# Redesigning a Minibinder Against a Trm112 Family Protein, One Round at a Time

The target is a Trm112 family protein from Pirellulaceae, and the binder is a small helical protein, a minibinder.

Target sequence: MIDEKLLKWVRCPITGQNLHPADDSLLTALNEKISAGDLRDRSDQLVGESLQGGLVSENAEYLYPVRGGIPSLVADAAIELGD

Starting binder sequence: DEEELKEFLEELLEKAIARLDNLDISEEDKEEFKKKLRKLFDLFVKNKDVRAKPFVKYFAKAVKGKVDEKIAKKIIKEVANFFRSIEYILQQNQ

Co-folded model of the target and the binder:
Amino acid sequence: MIDEKLLKWVRCPITGQNLHPADDSLLTALNEKISAGDLRDRSDQLVGESLQGGLVSENAEYLYPVRGGIPSLVADAAIELGD
Amino acid sequence: DEEELKEFLEELLEKAIARLDNLDISEEDKEEFKKKLRKLFDLFVKNKDVRAKPFVKYFAKAVKGKVDEKIAKKIIKEVANFFRSIEYILQQNQ
Repeated sequence: MIDEKLLKWVRCPITGQNLHPADDSLLTALNEKISAGDLRDRSDQLVGESLQGGLVSENAEYLYPVRGGIPSLVADAAIELGD
Repeated sequence: DEEELKEFLEELLEKAIARLDNLDISEEDKEEFKKKLRKLFDLFVKNKDVRAKPFVKYFAKAVKGKVDEKIAKKIIKEVANFFRSIEYILQQNQ
């Protein structure tokens, strides 16, 4: 569950856009890729830990993981969503 | 405002401290790492123009050689993520 306070204080570190919580279908799809070893972040490192939540940029290009209520607000750890 | 932002960052710290409780290390090491994390956080947020990298290095020195190398690497990575994220939040809301 994403704390609403995150949405108030955090912006996309790449674009400066507001962020929104990832919906359950997106998290499920990403977690399937994670379990299959098929998801990499922008630094080309495998994402090995499942997502409990995520913050998505308004243009739906980037997702920032949230684990234990803590966002990863680092451009290198972003997950690219678009084609 | 500034007071509300400070409360938010304190909440993030409490969550980070709580994650240390989940580590497979001694209770003595957990308490030591929590205390050091709190001290470094207090210094970091008090000086708004600080950078995360030196603080992560200070924390890493306390962890290396005290616990299993795999666990140390995990702790250091999570602390790095925490301080870099805090750094960004502070920069965006000044």

Trm112 proteins are best known as small partners that activate methyltransferases. Everything below, from the structures to the verdicts on binding, is a computer prediction, and none of it has been tested at the bench.

The binder meets the target with two of its helices, helix 1 and helix 4. In the starting model, helix 1 is the more charged side. Binder E4 pairs with target K8, E11 with K5, and R19 with E49, while L5 and F8 rest against target W9. E11 also sits near target D3, which carries the same charge.

Helix 4 works along target loops. Binder N81 and S85 reach S72, P71 and L73, R84 lies against V74, and Y88, I89 and N93 cover the stretch from W9 to P13. Each round below mutates the working design, the best version so far, and asks whether the prediction improves.

## D1W

Position 1 is in the loop just before helix 1. What happens when its small, charged aspartate becomes a large, aromatic tryptophan?

Predicted binding stays about the same, so the working design is unchanged. D1 only grazes target W9, and W1 finds no lasting contact with the target at all. Size and aromaticity probably count for little where a side chain has no settled surface to rest on.

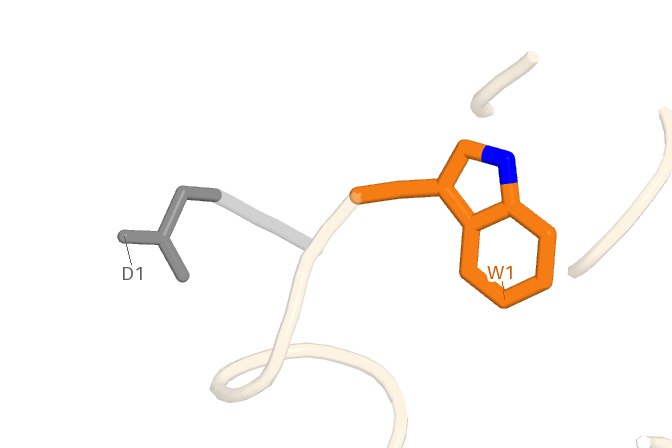
Close-up of D1W, with the old side chain gray and the new one orange; target residues are blue in these views, but none is close enough to be drawn here. Only one of the repeated predictions is pictured each time, with dashes for its possible hydrogen bonds; the text follows the consensus of the predictions, so the two can differ.

## R19Y and R84K

This round alters two arginines, one late in helix 1 and one in helix 4. Can tyrosine stand in for the first and lysine for the second?

The pair is a poorer predicted binder, and the working design stays put. R19 had a salt bridge with target E49, and Y19 has no steady contact. R84 had packed against V74, and K84 loses that too. Elsewhere, Y88 gives up a hydrogen bond to the backbone of C12. Tyrosine is neutral and cannot replace the salt bridge, which may explain part of the drop, but the round cannot separate the two mutations.

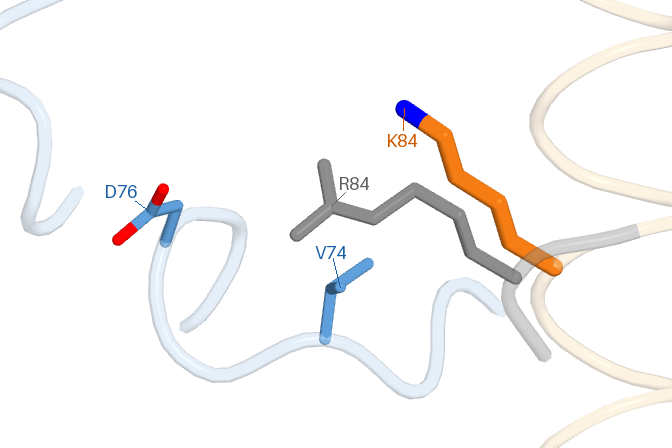
Close-up of R84K, with target residues V74 and D76.

## L5S and A16V

Both positions are in helix 1. L5S trades a greasy side chain for a small polar one, while A16V adds a little nonpolar bulk. Does the exchange pay?

It is predicted to weaken binding, so neither mutation is kept. In the working design L5 packs against target W9, and A16 only brushes I70. The model of the variant is too uncertain to say what S5 and V16 do instead. Losing nonpolar surface beside W9 is a likely contributor, though A16V may share the blame.

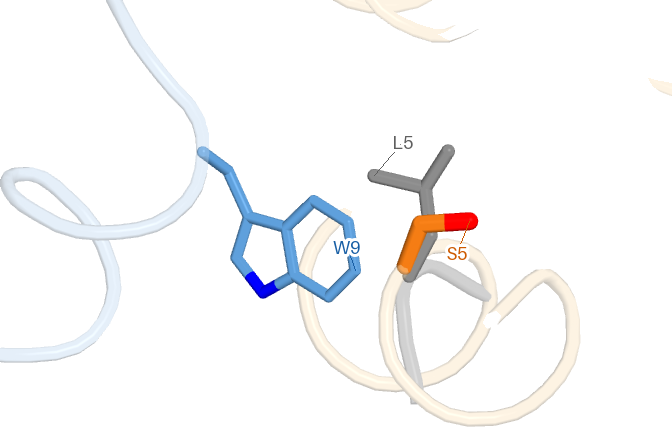
Close-up of L5S, with target residue W9.

## D1E

Back to position 1, this time with a gentle change: glutamate keeps the negative charge and is slightly longer. Does the extra reach matter?

Apparently not. The prediction is level with the working design, which carries on as before. E1 grazes W9 just as D1 did. With the charge kept and the contact equally slight, there is little here to shift the result.

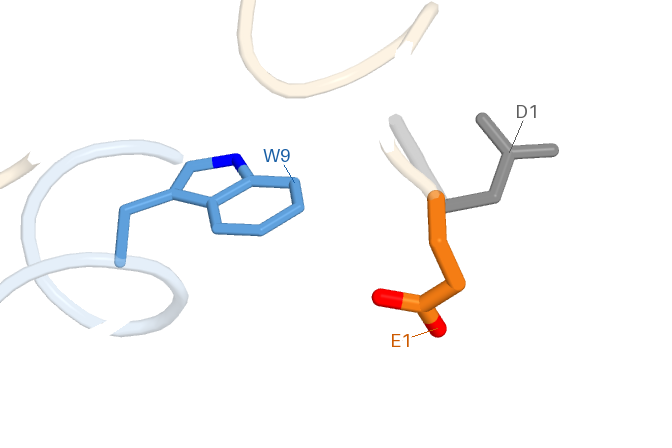
Close-up of D1E, with target residue W9.

## Q92E

Q92 lies near the end of helix 4. Glutamate has almost the same shape but adds a negative charge. Is that charge useful?

No clear change is predicted, and the working design keeps its glutamine. Q92 touches target R11 only lightly. Opposite charges attract, so E92 might have been expected to hold R11, yet the model shows no steady contact between them.

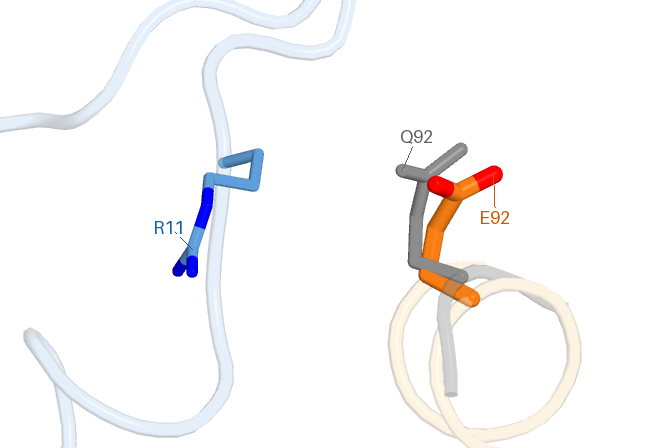
Close-up of Q92E, with target residue R11.

## N81Y and S85T

Two helix 4 positions change together. N81Y replaces a polar side chain with a large aromatic one, and S85T adds a methyl group while keeping the hydroxyl. Do they help?

Together they make a better predicted binder, and both join the working design. N81 had a hydrogen bond to S72 and packed on it. Y81 gives up the hydrogen bond but spreads over S72, V74 and A77. T85 keeps the hydrogen bonds to the backbone of P71 and L73, and now packs on both residues.

There are costs: Y88 loses its hydrogen bond to the backbone of C12, and both Y88 and I89 lose packing on L73. The added nonpolar surface plausibly outweighs them, but the credit belongs to the pair.

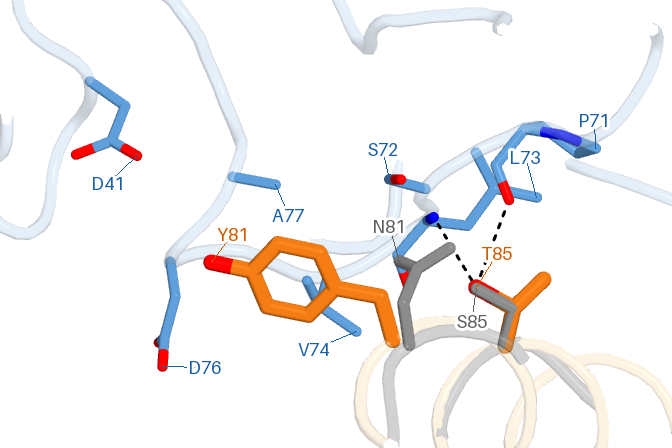
Close-up of N81Y and S85T, with target residues D41, P71, S72, L73, V74, D76 and A77.

## F8V

F8 is in the first half of helix 1. Valine is also nonpolar, but much smaller and not aromatic. Is the big ring worth having?

The smaller side chain is predicted to strengthen binding, and V8 enters the working design. F8 packed on K5, L6 and W9; V8 keeps K5 and L6 but lets go of W9. Around it, E4 now packs on K8 and L12 on L6, while E11 loses its salt bridge with K5. One reading is that a slimmer residue lets its neighbors settle closer to the target. As this is a single mutation, the gain can be assigned to it.

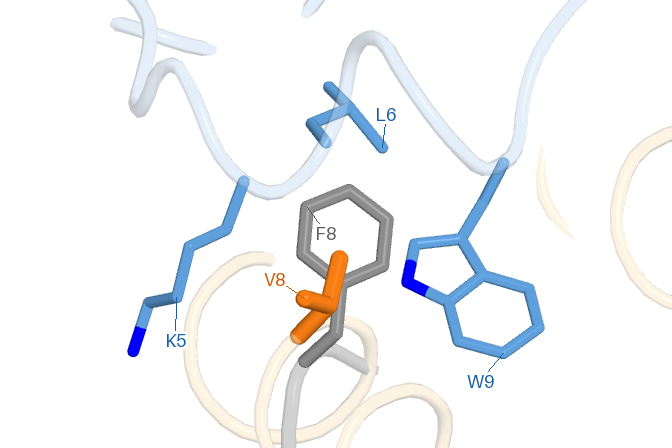
Close-up of F8V, with target residues K5, L6 and W9.

## E7D

Next door, E7D keeps the negative charge but shortens the side chain. Does the lost length show?

The two versions are predicted to bind about equally well, so E7 remains. It barely reaches target K5 to begin with, and the shorter D7 has no steady contact. A contact that slight probably contributes little.

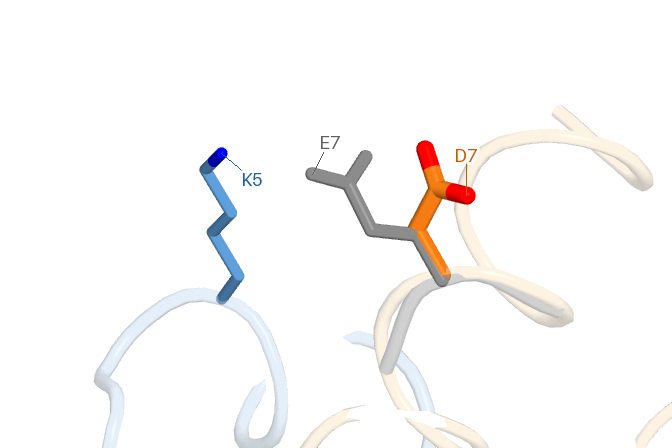
Close-up of E7D, with target residue K5.

## Y81L

Position 81 now holds a tyrosine. Leucine is nonpolar too, but smaller, with no ring and no hydroxyl. Can it do the same job?

It comes out roughly even, and the working design keeps Y81. L81 touches the same residues, S72, V74 and A77, but more lightly. Other contacts shift as well: E4 gains a hydrogen bond to W9 and E11 regains its salt bridge with K5, while K77 loses a hydrogen bond to Q45. The even result suggests that nonpolar character matters more here than the ring itself.

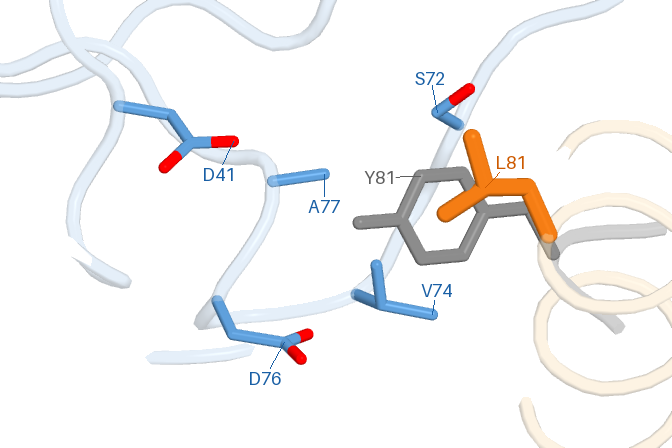
Close-up of Y81L, with target residues D41, S72, V74, D76 and A77.

## K15A and F55V

K15A trims a long, charged side chain in helix 1. F55V shrinks a residue in helix 3, away from the target. Does the interface notice?

Not by much: the prediction holds steady, and neither mutation is adopted. K15 packs on G69 and I70, and A15 keeps only I70. F55 has no steady target contact before or after. Meanwhile E11 regains its salt bridge with K5, and R19 packs on R67 and I70. These new contacts may offset what the shorter side chain gives up.

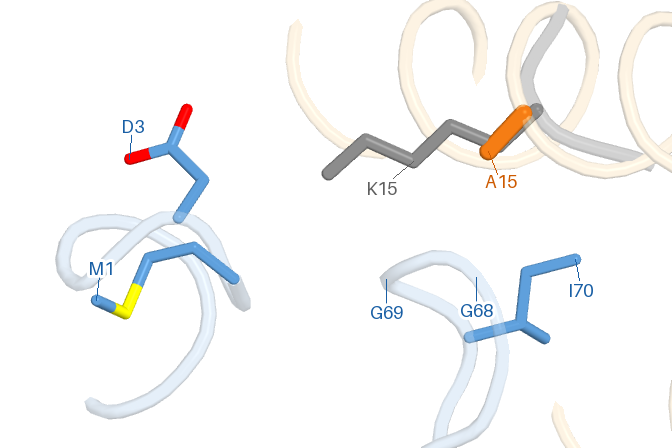
Close-up of K15A, with target residues M1, D3, G68, G69 and I70.

## T85K and Y88M

Both mutations fall in the middle of the helix 4 contact surface. Lysine brings length and positive charge to position 85, and methionine puts a flexible, nonpolar chain at position 88. Can the site take them?

This pair is predicted to bind far more weakly, and the working design stands. T85 had hydrogen bonds to the backbone of P71 and L73 and packed on L73. Y88 had a hydrogen bond to the backbone of R11 and packed on R11 and P13. The variant's model is not reliable enough to show what replaces them. Methionine has no hydroxyl with which to keep the tyrosine's hydrogen bond, a plausible part of the loss, but the two changes cannot be told apart.

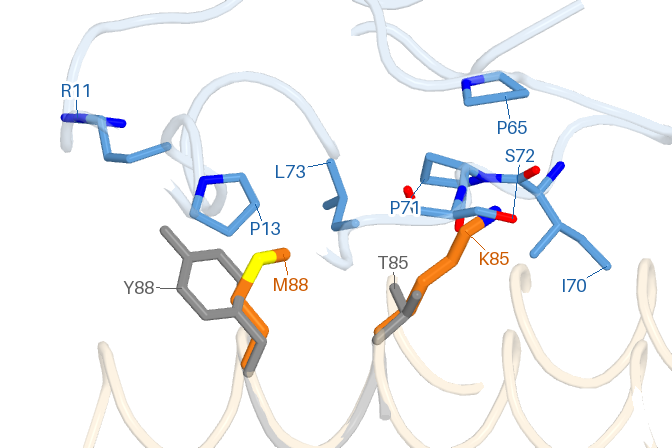
Close-up of Y88M and T85K, with target residues R11, P13, P65, I70, P71, S72 and L73.

## E2G, E11S, Y81I and R84V

Four mutations arrive at once. E2G and E11S remove negative charges from helix 1, while Y81I and R84V put branched, nonpolar side chains on helix 4. What is the net effect?

As a set they give a poorer predicted binder, and none is carried forward. E2 makes no steady target contact in either form. S11 actually gains a hydrogen bond to D3, where E11 had sat as a like charge. On helix 4, I81 keeps S72 but loses V74 and A77, and V84 keeps V74 but loses a salt bridge with D76.

E4 gains a hydrogen bond to W9, and K77 loses its hydrogen bond to Q45. Valine has no charge to offer D76, which may be part of the cost.

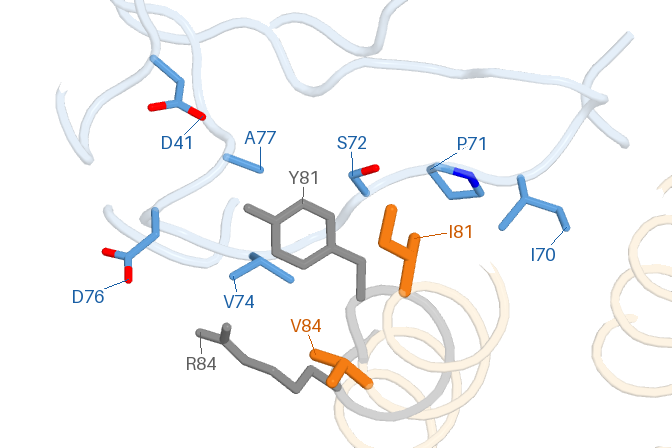
Close-up of Y81I and R84V, with target residues D41, I70, P71, S72, V74, D76 and A77.

## E2R, L9Q, Y81D and R84K

Another set of four. E2R reverses a charge and L9Q swaps a greasy residue for a polar one, both in helix 1. In helix 4, Y81D puts in a small, charged side chain and R84K keeps the positive charge. How does it do?

Binding is predicted to be far weaker, and the working design is untouched. Positions 2 and 9 have no steady target contact before or after. D81 makes a hydrogen bond to S72 but loses the packing on S72, V74 and A77. K84 still packs on V74, without the salt bridge to D76.

T85 loses its hydrogen bond to the backbone of L73 and its packing there, and K77 loses Q45. New contacts from E11 to K5, R19 to the backbone of R67, and Y88 to V10 do not make up the difference. A charged aspartate is a poor match for nonpolar V74 and A77, one likely factor among several.

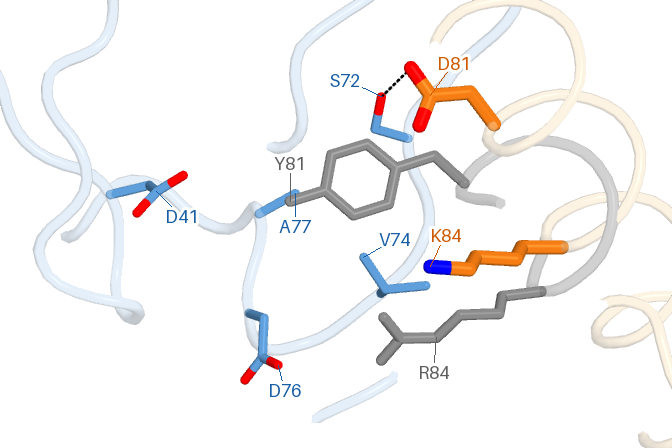
Close-up of Y81D and R84K, with target residues D41, S72, V74, D76 and A77.

## D1S, E2K, Y81N and T85S

Here helix 4 returns to its starting residues at positions 81 and 85, while D1S and E2K alter the charge at the binder's front end. Does the design miss what it had?

The combination is predicted to weaken binding, so the working design keeps its own residues. N81 regains the hydrogen bond to S72 but loses V74 and A77. S85 keeps its hydrogen bonds to the backbone of P71 and L73 but no longer packs on L73. S1 still grazes W9, and K2 has no steady contact.

E11 regains K5 and I89 packs on L73, while E4 loses its packing on K8 and K77 its hydrogen bond to Q45. Less nonpolar surface on helix 4 is a reasonable explanation, in keeping with the round that brought in Y81 and T85.

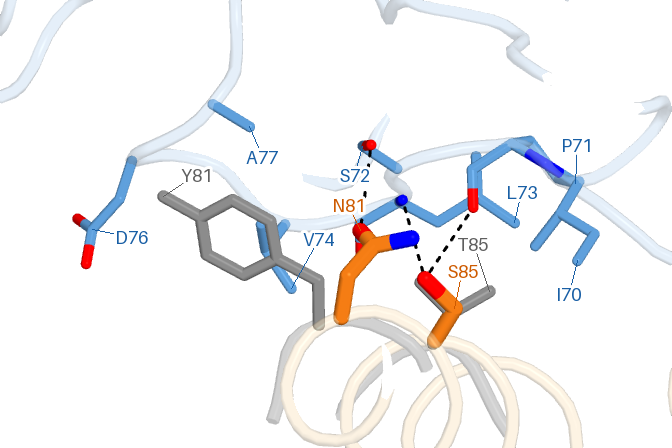
Close-up of T85S and Y81N, with target residues I70, P71, S72, L73, V74, D76 and A77.

## Q92L

Position 92 returns, now with a nonpolar side chain of similar size. Does leucine find something glutamine doesn't?

Yes: this is a better predicted binder, and L92 joins the working design. Q92 had no steady target contact, whereas L92 packs on V10 and R11. Nonpolar leucine is a natural neighbor for V10, which probably accounts for the gain.

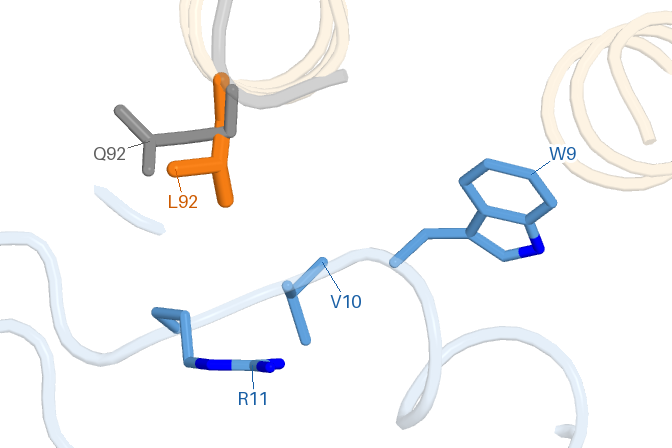
Close-up of Q92L, with target residues W9, V10 and R11.

## D1S, K46N, Y58E and A72E

These four mutations are scattered over the front loop and helices 2, 3 and 4. Three are outside the interface. Could they matter?

The set is predicted to strengthen binding, and all four are carried forward. The contacts do not explain why. S1 grazes W9 as D1 did, positions 46, 58 and 72 have no steady target contact before or after, and V8 even loses its packing on K5. No single mutation can be given the credit.

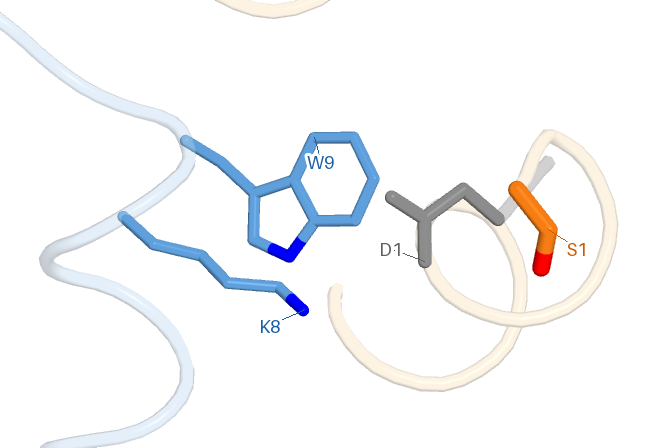
Close-up of D1S, with target residues K8 and W9.

## A80S

A80 is in helix 4, beside the important position 81. Serine is nearly as small but polar. Is there any effect?

The prediction barely moves, and alanine stays. Neither residue has a steady contact with the target, which fits the flat result.

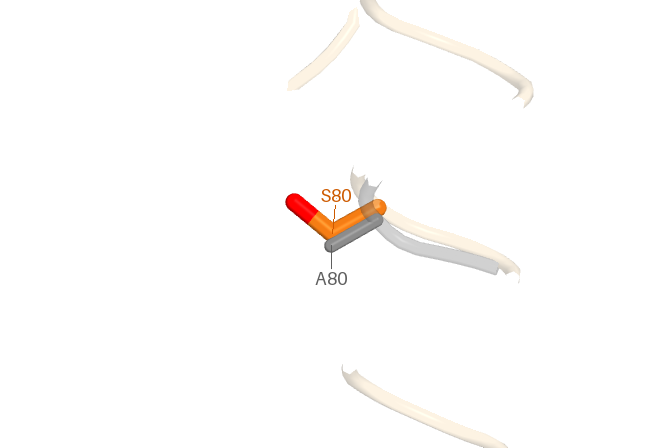
Close-up of A80S, with no target residue close enough to be drawn.

## I89V

I89 is on the target-facing side of helix 4. Valine has the same character with one carbon fewer. Is that carbon needed?

Seemingly not, as the two are predicted to be on a par, and the working design keeps I89. I89 packs on V10, while V89 only lightly touches W9, V10 and L73. R19 also gains packing on G68. Both side chains are nonpolar and similar in size, so a small difference is unsurprising.

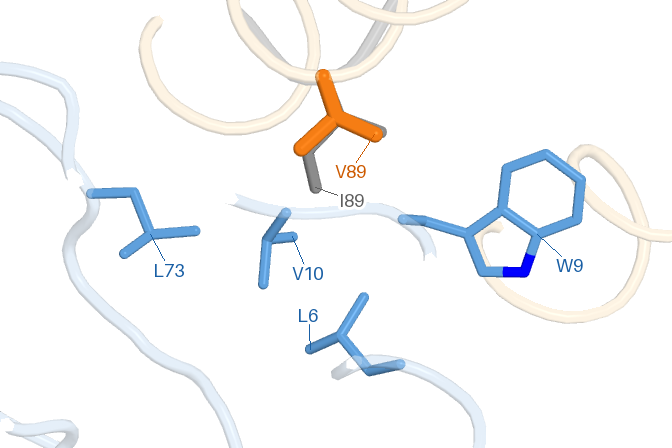
Close-up of I89V, with target residues L6, W9, V10 and L73.

## The design that comes out ahead

The best predicted binder is the working design set by the round with D1S, K46N, Y58E and A72E. It also carries F8V, N81Y, S85T and Q92L, and is predicted to bind far better than the start.

Final binder sequence: SEEELKEVLEELLEKAIARLDNLDISEEDKEEFKKKLRKLFDLFVNNKDVRAKPFVKEFAKAVKGKVDEKIEKKIIKEVAYFFRTIEYILQLNQ

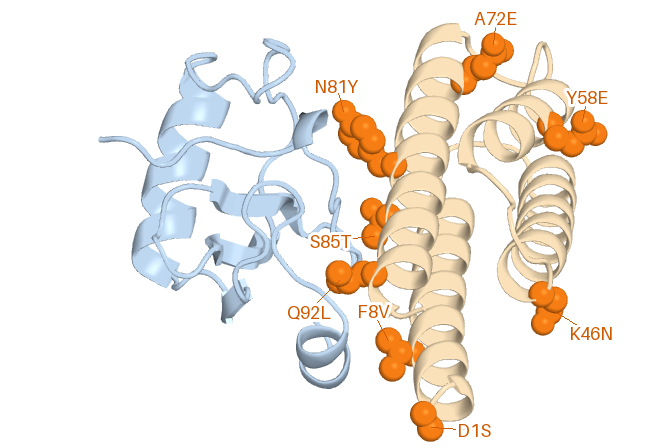
The whole final complex, with the target pale blue, the binder pale orange, and the side chains that differ from the start shown as orange spheres.

## What this target wants from a binder

The predictions favor a helix 4 that presents nonpolar surface to the target's loops. Position 81 does well with a large nonpolar side chain over S72, V74 and A77: tyrosine and leucine come out level, while isoleucine, asparagine and aspartate appear only in sets that do worse. Position 92 favors leucine against V10 and R11, with glutamine and glutamate level behind it. Position 89 accepts isoleucine or valine.

Some polar contacts also look worth keeping. Threonine at 85 combines hydrogen bonds to the loop backbone with packing, and Y88 does the same around R11 and P13. Replacing both together is very costly in the predictions. Arginine at 84 can pack on V74 and pair with D76. Every set that replaces it is predicted to be worse, though it is never tested alone.

On helix 1, the models favor a nonpolar residue at 5 beside W9, a compact valine at 8, and charges that complement the target: E4 for K8, E11 for K5 and R19 for E49. The evidence for L5 and R19 comes from paired mutations, and E4 is never varied. Positions 1 and 7 appear tolerant.

The things to avoid are small polar or charged side chains where V74 and A77 need covering, and lysine at 85 together with methionine at 88. Finally, residues far from the interface deserve some attention: one set made up mostly of them improves the prediction for reasons the contacts do not reveal.